A minibinder at the strand edge of ribosomal protein eL18

The starting design was a minibinder of 68 residues that laid its second strand along a strand of its target, the archaeal large ribosomal subunit protein eL18.

Target sequence: MGRKVTGPQDINVRRIIRQLENTRIKVWKEVASYLKKARRKRVEANLGRINRITNDGEVIVIPGKLLGTGMIDKKITIGALSWSKGAKRKAEEAGITLLELSDIVKQNPSGANVKLVC

Starting design: MKEEGKAKSFEEALEIARYILSKYGLDLNNYLYEYKGSYDVFKLYNKDDRLIAKIILNDDGTYIIEII

Co-folded model of the target and the binder:
């Protein structure tokens, strides 16, 4: 009864936190730290901001939600905890590789050249 | 303009940067954290997403903040 059972998102978040911490890499531990915070304190980053502060070929990680506001014309990889439908559509239209956090950490466990948008 | 010092963590270095920026009438709105292995680079942006400062934080806690 009530909301005592954590949903699939909570289970996935706990799994991702453990995965990030197990790397023992500073940037992934920092992502885990953000995910441990209350949901209202998680990062939200829109595509327009990402477009203005990044360059082609970069690997971008958002310790939170990707939002679809703004335009994006960069060829980048974005990893995020979640994204809006608008963000997913615009990323697909721009040819952006959009990954869940578990996938992007698997592809780059050392965190080399990862840029964390906060 | 450069400021140098020592911080116990990157969070402390960011708070120092906020304080320094406020003395110049600048507001920190977002930042980009670049992990370089042996040191960290933080690029600090205003509300218009223009770069206003950089912090280089070394493993030993020493930092350099450059105001643009």
């Amino acid at each position: 009864m009530g909301r005592k059972v954590t949903g699939p998102q909570d289970i996935n978040v706990r799994r991702i936190i453990r995965q990030l911490e197990n790397t023992r890499i500073k940037v992934w531990k920092e992502v885990a730290s953000y995910l441990k915070k209350a949901r209202r304190k998680r990062v939200e980053a829109n595509l327009g901001r990402i477009n203005r502060i990044t360059n082609d070929g970069e690997v971008i990680v958002i310790p939170g939600k990707l939002l679809g506001t703004g335009m994006i014309d960069k060829k980048i990889t974005i990893g995020a905890l979640s994204w809006s439908k608008g963000a997913k559509r615009k990323a697909e239209e721009a040819g952006i590789t959009l990954l869940e956090l578990s996938d992007i950490v698997k592809q780059n466990p050392s965190g080399a050249n990862v840029k964390l948008v906060c | 303009m450069k400021e140098e010092g020592k911080a116990k963590s990157f969070e402390e270095a960011l708070e120092i940067a906020r304080y320094i920026l406020s003395k110049y009438g600048l507001d920190l709105n977002n930042y980009l954290y670049e992990y370089k292995g042996s040191y960290d680079v933080f690029k600090l942006y205003n509300k218009d997403d223009r770069l206003i400062a950089k912090i280089i934080l070394n493993d030993d806690g020493t930092y350099i903040i450059e105001i643009i």

Binder Y31 and Y33 made backbone hydrogen bonds with target C118 and L116, while binder L32 and E34 met target K115. On one flank, binder Y35 lay against target I25, K26 and V27. On the other, binder Y45 touched target I53, and binder D49 reached target R49 and R52. All structures and shifts in binding described here were computed, not measured, and reflect how a model judged each variant's interface.

The first step, D49E in a binder loop, was predicted to diminish binding. The aspartate had rested against target R49 and R52, forming a salt bridge with the latter. Glutamate kept the charge but added a methylene, and the variant could not be placed reliably. Reach may therefore have mattered here. The starting design remained the template, the best design so far and the basis for the next change.

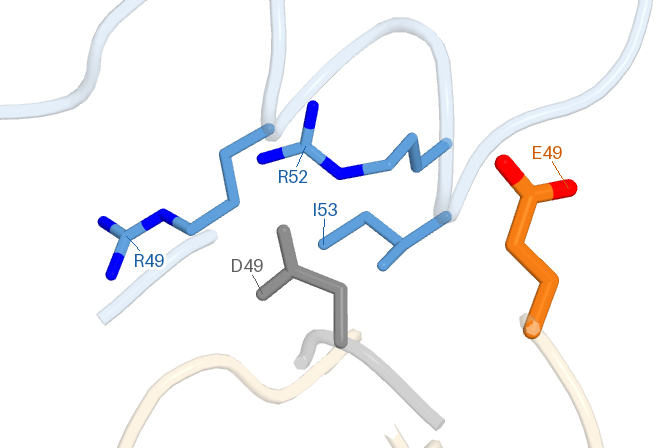
D49E laid onto the earlier pose, with the old side chain in gray, the new one in orange, and target R49, R52 and I53 in blue. Each close-up shows one of several predicted models, with close polar atoms joined by dashes; the text follows the consensus of the predictions, so the two can differ.

Y35A, on the binder's second strand, left predicted binding about the same. Alanine gave up the tyrosine's contacts with target I25, K26 and V27 and only grazed N113 and V114. The ring had apparently brought little net benefit, despite the surface it covered. The template kept its tyrosine.

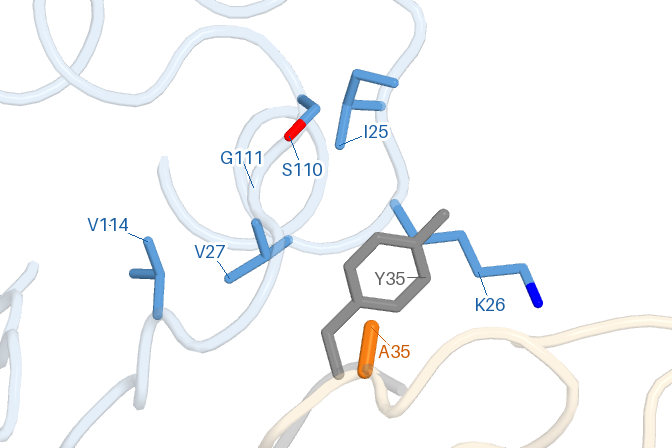
Y35A beside target I25, K26, V27 and V114.

At the same position, Y35M was predicted to boost binding greatly. Methionine met the same target residues as tyrosine, I25, K26 and V27, while binder L32 traded target V117 for I53. The contacts alone did not explain so large a gain, but a flexible, nonpolar chain may have fitted this patch better than a rigid ring or a lone methyl group. This variant became the template.

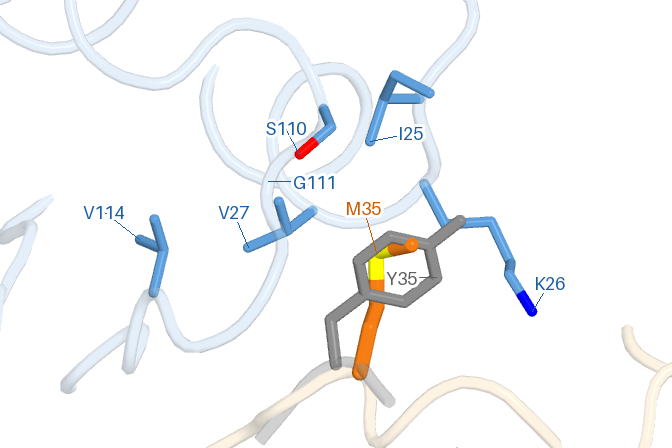
Y35M with target I25, K26, V27 and G111.

The next step paired Y31I on the second strand with Y45F on the third and was predicted to boost binding. Isoleucine lost the tyrosine's hydrogen bonds to target E30 and Y34 but kept its backbone bond and packing with C118, and phenylalanine stayed on target I53. Binder F10 moved from target K26 onto E30, Y34 and L116, while binder L32 left I53. Better seating of F10 may have helped, though neither change could be credited alone. Both were carried forward.

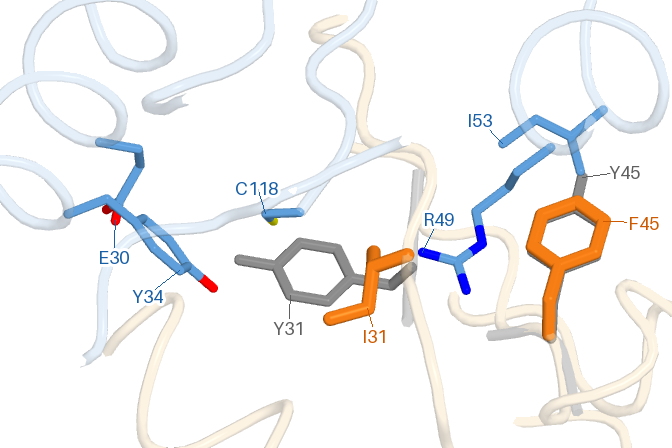
Y31I and Y45F among target E30, Y34, R49, I53 and C118.

Combining I31N with the reversal F45Y was predicted to diminish binding sharply. The binder adopted another pose, in which N31 bonded to the backbone of target L116 instead of C118 and leaned on K115. Residue 45 left target I53 and scarcely reached K26. The strand pairing had evidently slipped, but this step could not show which change was responsible. The template stood.

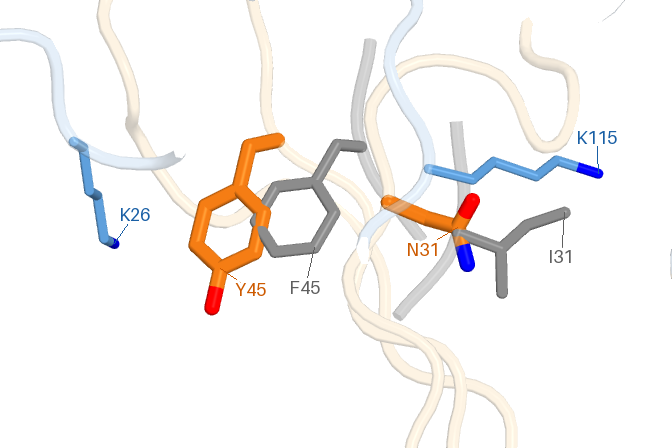
I31N and F45Y near target K26 and K115, with the old binder laid onto the new pose.

I31F was predicted to diminish binding and was not kept. Phenylalanine preserved the backbone bond and packing with target C118 and added contact with Y34, and binder L32 gained target V117. However, binder F10 lost target Y34 and L116. As with the original tyrosine, a ring at position 31 seemed to take up room that F10 could otherwise use.

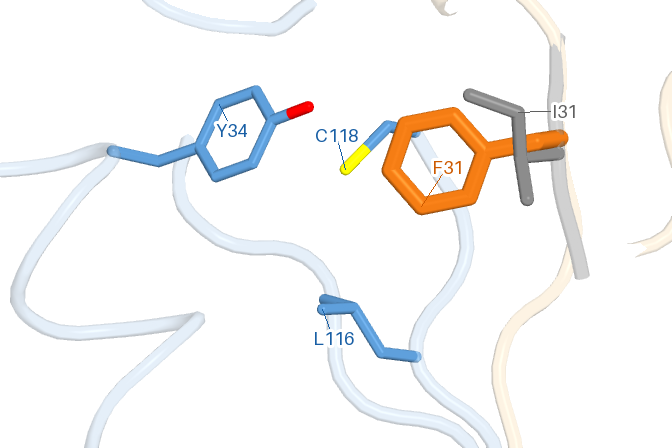
I31F next to target Y34, L116 and C118.

Together, L32F on the pairing strand and D49N in the loop were predicted to diminish binding greatly. In the template, L32 lay on target K115 and D49 formed salt bridges with both R49 and R52. The variant sat differently, with F32 against target V27, E30 and L116, and N49 against K26. Added bulk, lost charge or both could have unseated the earlier arrangement, and neither change was retained.

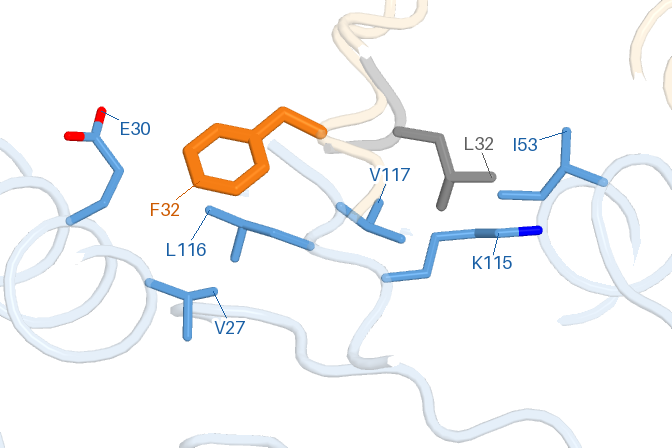
L32F from the paired change, with target V27, E30, I53, K115 and L116.

Made alone, I31N was also predicted to diminish binding steeply. Where isoleucine had nestled against target C118, asparagine left the model without a dependable pose. This change was thus enough for a large loss even with F45 in place. Asparagine is polar and less suited to strands than isoleucine, so it may have weakened both packing and pairing. I31 stayed.

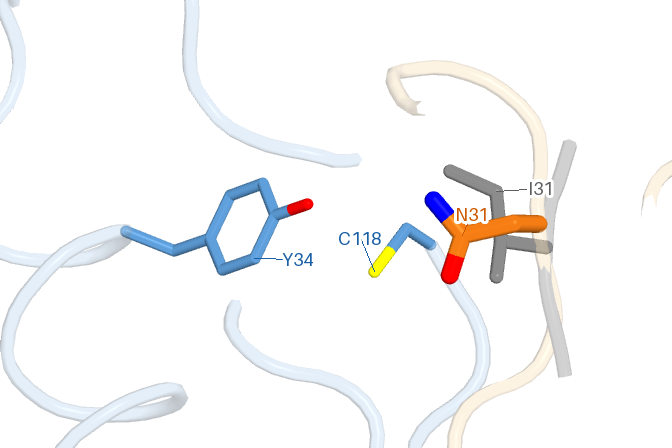
I31N alongside target Y34 and C118.

A step joining L28P, in a binder loop, with M35E was predicted to diminish binding severely. L28 had made no lasting contact with the target, whereas M35 had covered I25, K26, V27 and G111. No trustworthy pose emerged. Glutamate may have been a poor match for a largely nonpolar patch, despite the nearby lysine, or proline may have distorted the loop. Both were discarded.

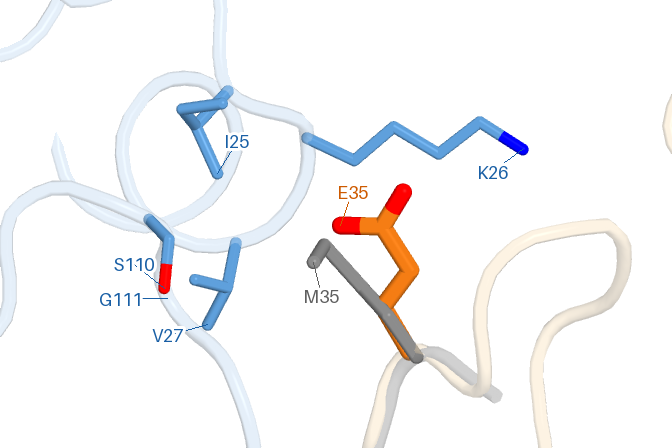
M35E from the paired change, with target I25, K26, V27 and G111.

E34S, on the pairing strand, was predicted to diminish binding by a wide margin. The glutamate had lain along target K115 and formed a salt bridge with it. With serine, which is short and neutral, the binder's position became uncertain. This suggested that the charge pair, and perhaps the packing beside it, helped to locate the strand. The template was unchanged.

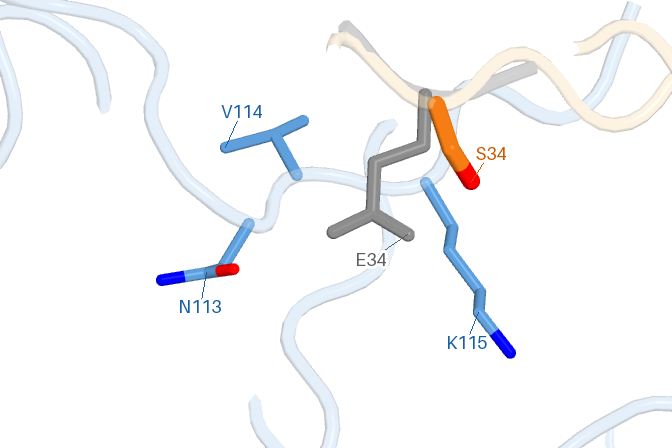
E34S opposite target N113, V114 and K115.

The charge reversal D49K was predicted to diminish binding greatly. It removed the aspartate's salt bridges to target R49 and R52, and the variant had no convincing pose. A lysine would probably be repelled by those arginines, which fitted a heavier loss than that seen with glutamate on the earlier template. D49 was retained.

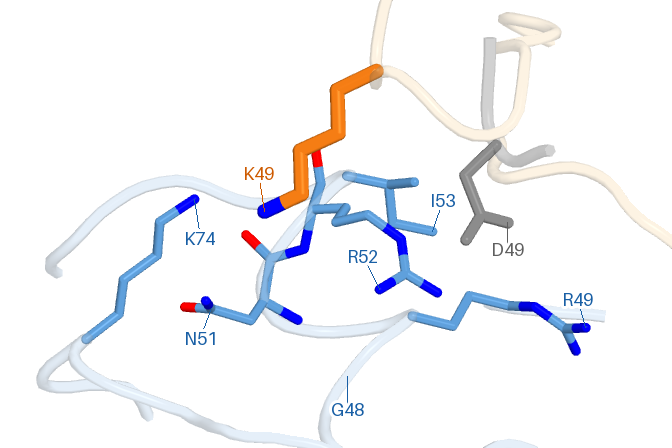
D49K laid onto the earlier pose, near target R49, R52 and I53.

In the middle of the pairing strand, Y33K was predicted to diminish binding sharply. Tyrosine had rested on target V27 and L116. Lysine kept the backbone bond to L116, formed a salt bridge with E30 and a hydrogen bond to Y34, and touched Y34, L116 and C118. Binder L32, M35 and D49 gained contacts too. Yet residue 33 left V27, and binder F10 lost target E30, Y34 and L116. The new polar bonds apparently could not replace that aromatic packing, and the change was dropped.

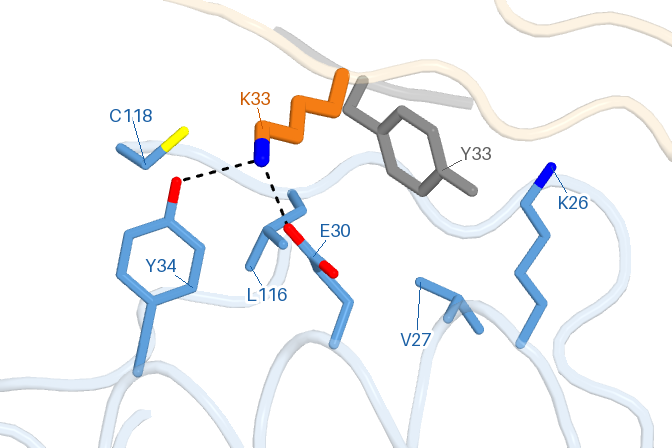
Y33K amid target V27, E30, Y34, L116 and C118.

N30M, near the start of the same strand, was predicted to boost binding. Asparagine had only brushed target R49, I53 and C118, whereas methionine settled against R49 and V117. Target R49 also gained hydrogen bonds with binder N29 and the backbone of binder N46. The longer, nonpolar chain plausibly filled a gap and steadied the arginine for those partners. The variant became the template.

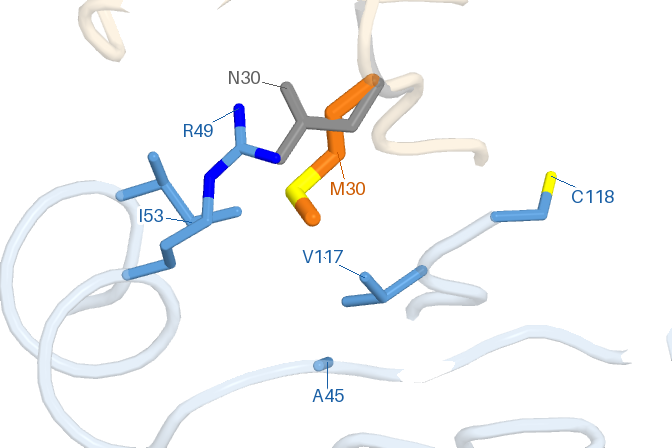
N30M with target R49, I53, V117 and C118.

On that template, E34W was predicted to diminish binding. Tryptophan still lay against target K115 but could not form the salt bridge. The loss was milder than with serine on the previous template, which suggested that both packing and charge contributed here. Glutamate supplied both and was kept.

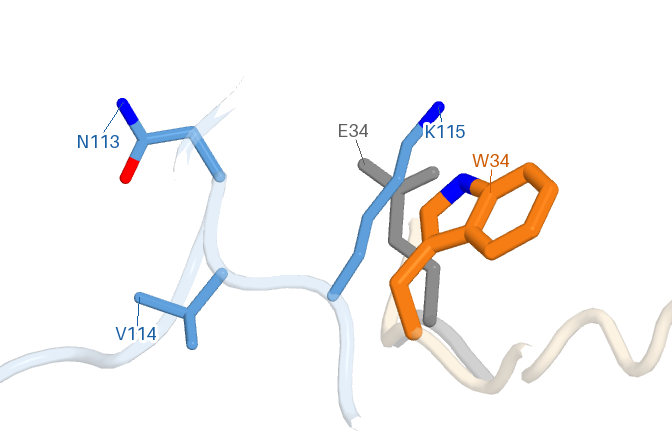
E34W beside target N113, V114 and K115.

L14W, in the binder's helix, was predicted to diminish binding greatly. Leucine had made only glancing contact with target Y34, and tryptophan found no consistent partner on the target. The pose shifted, separating binder F10 from target Y34 and binder M35 from target G111. The large ring may have acted indirectly, by disturbing how the helix sat in the binder. Leucine remained.

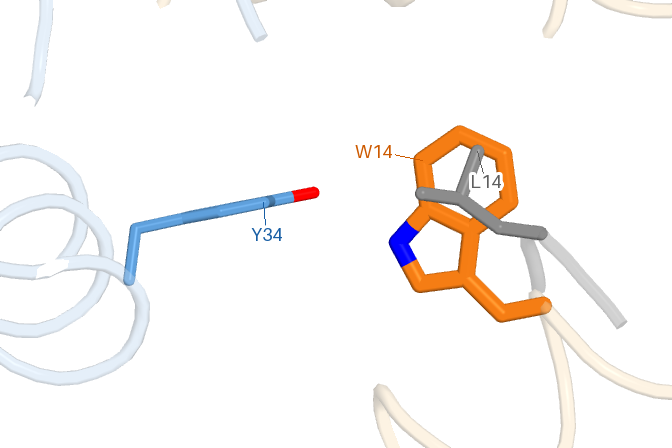
L14W near target Y34.

L32F by itself was predicted to diminish binding steeply and was set aside. Phenylalanine kept the leucine's contact with target K115 and added I53, so the contacts did not account for the loss. The ring may have been too bulky for the space beside the paired strands, which would also fit the altered pose seen when it accompanied D49N.

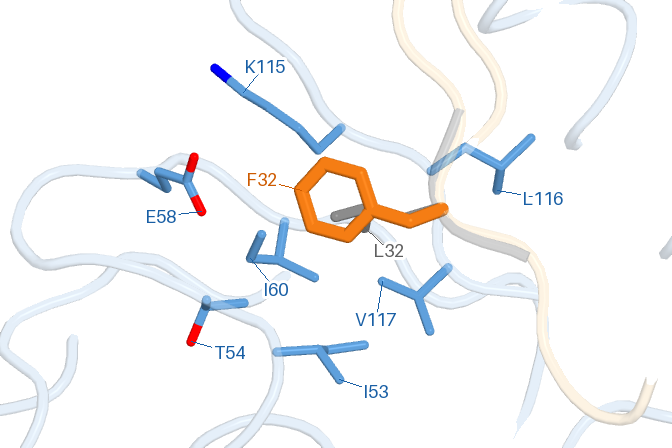
L32F among target I53, K115 and V117.

The best design overall carried N30M, Y31I, Y35M and Y45F. Together these changes were predicted to boost binding greatly over the start, and the interface was modelled with confidence.

Final design: MKEEGKAKSFEEALEIARYILSKYGLDLNMILYEMKGSYDVFKLFNKDDRLIAKIILNDDGTYIIEII

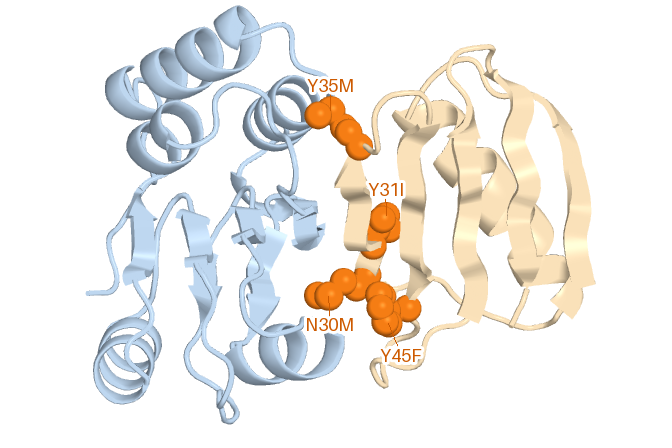
The whole final complex, with the target in pale blue, the binder in pale orange, and side chains that differ from the start as orange spheres.

The predictions favored a binder whose strand paired through the backbone of positions 31 and 33 with target C118 and L116, surrounded by well-fitted, largely nonpolar side chains. Methionine suited both ends, at position 30 against target R49 and V117 and at position 35 against target I25, K26, V27 and G111. Between them, isoleucine was preferred at 31, leucine at 32 and tyrosine at 33, with binder F10 resting on target E30, Y34 and L116. Phenylalanine at 45 covered target I53, although its own contribution was never isolated.

Around this core, the predictions favored acids facing the target's basic residues: glutamate at 34 for K115, and the shorter aspartate at 49 for R49 and R52. Binder D40 and D59 also paired with target K26 but were never varied. The changes to avoid were removing or reversing the charges at 34 and 49, putting asparagine at 31 or lysine at 33, and introducing rings at 14, 31 or 32. Added contacts did not improve predicted binding when they came at the cost of the packing around binder F10.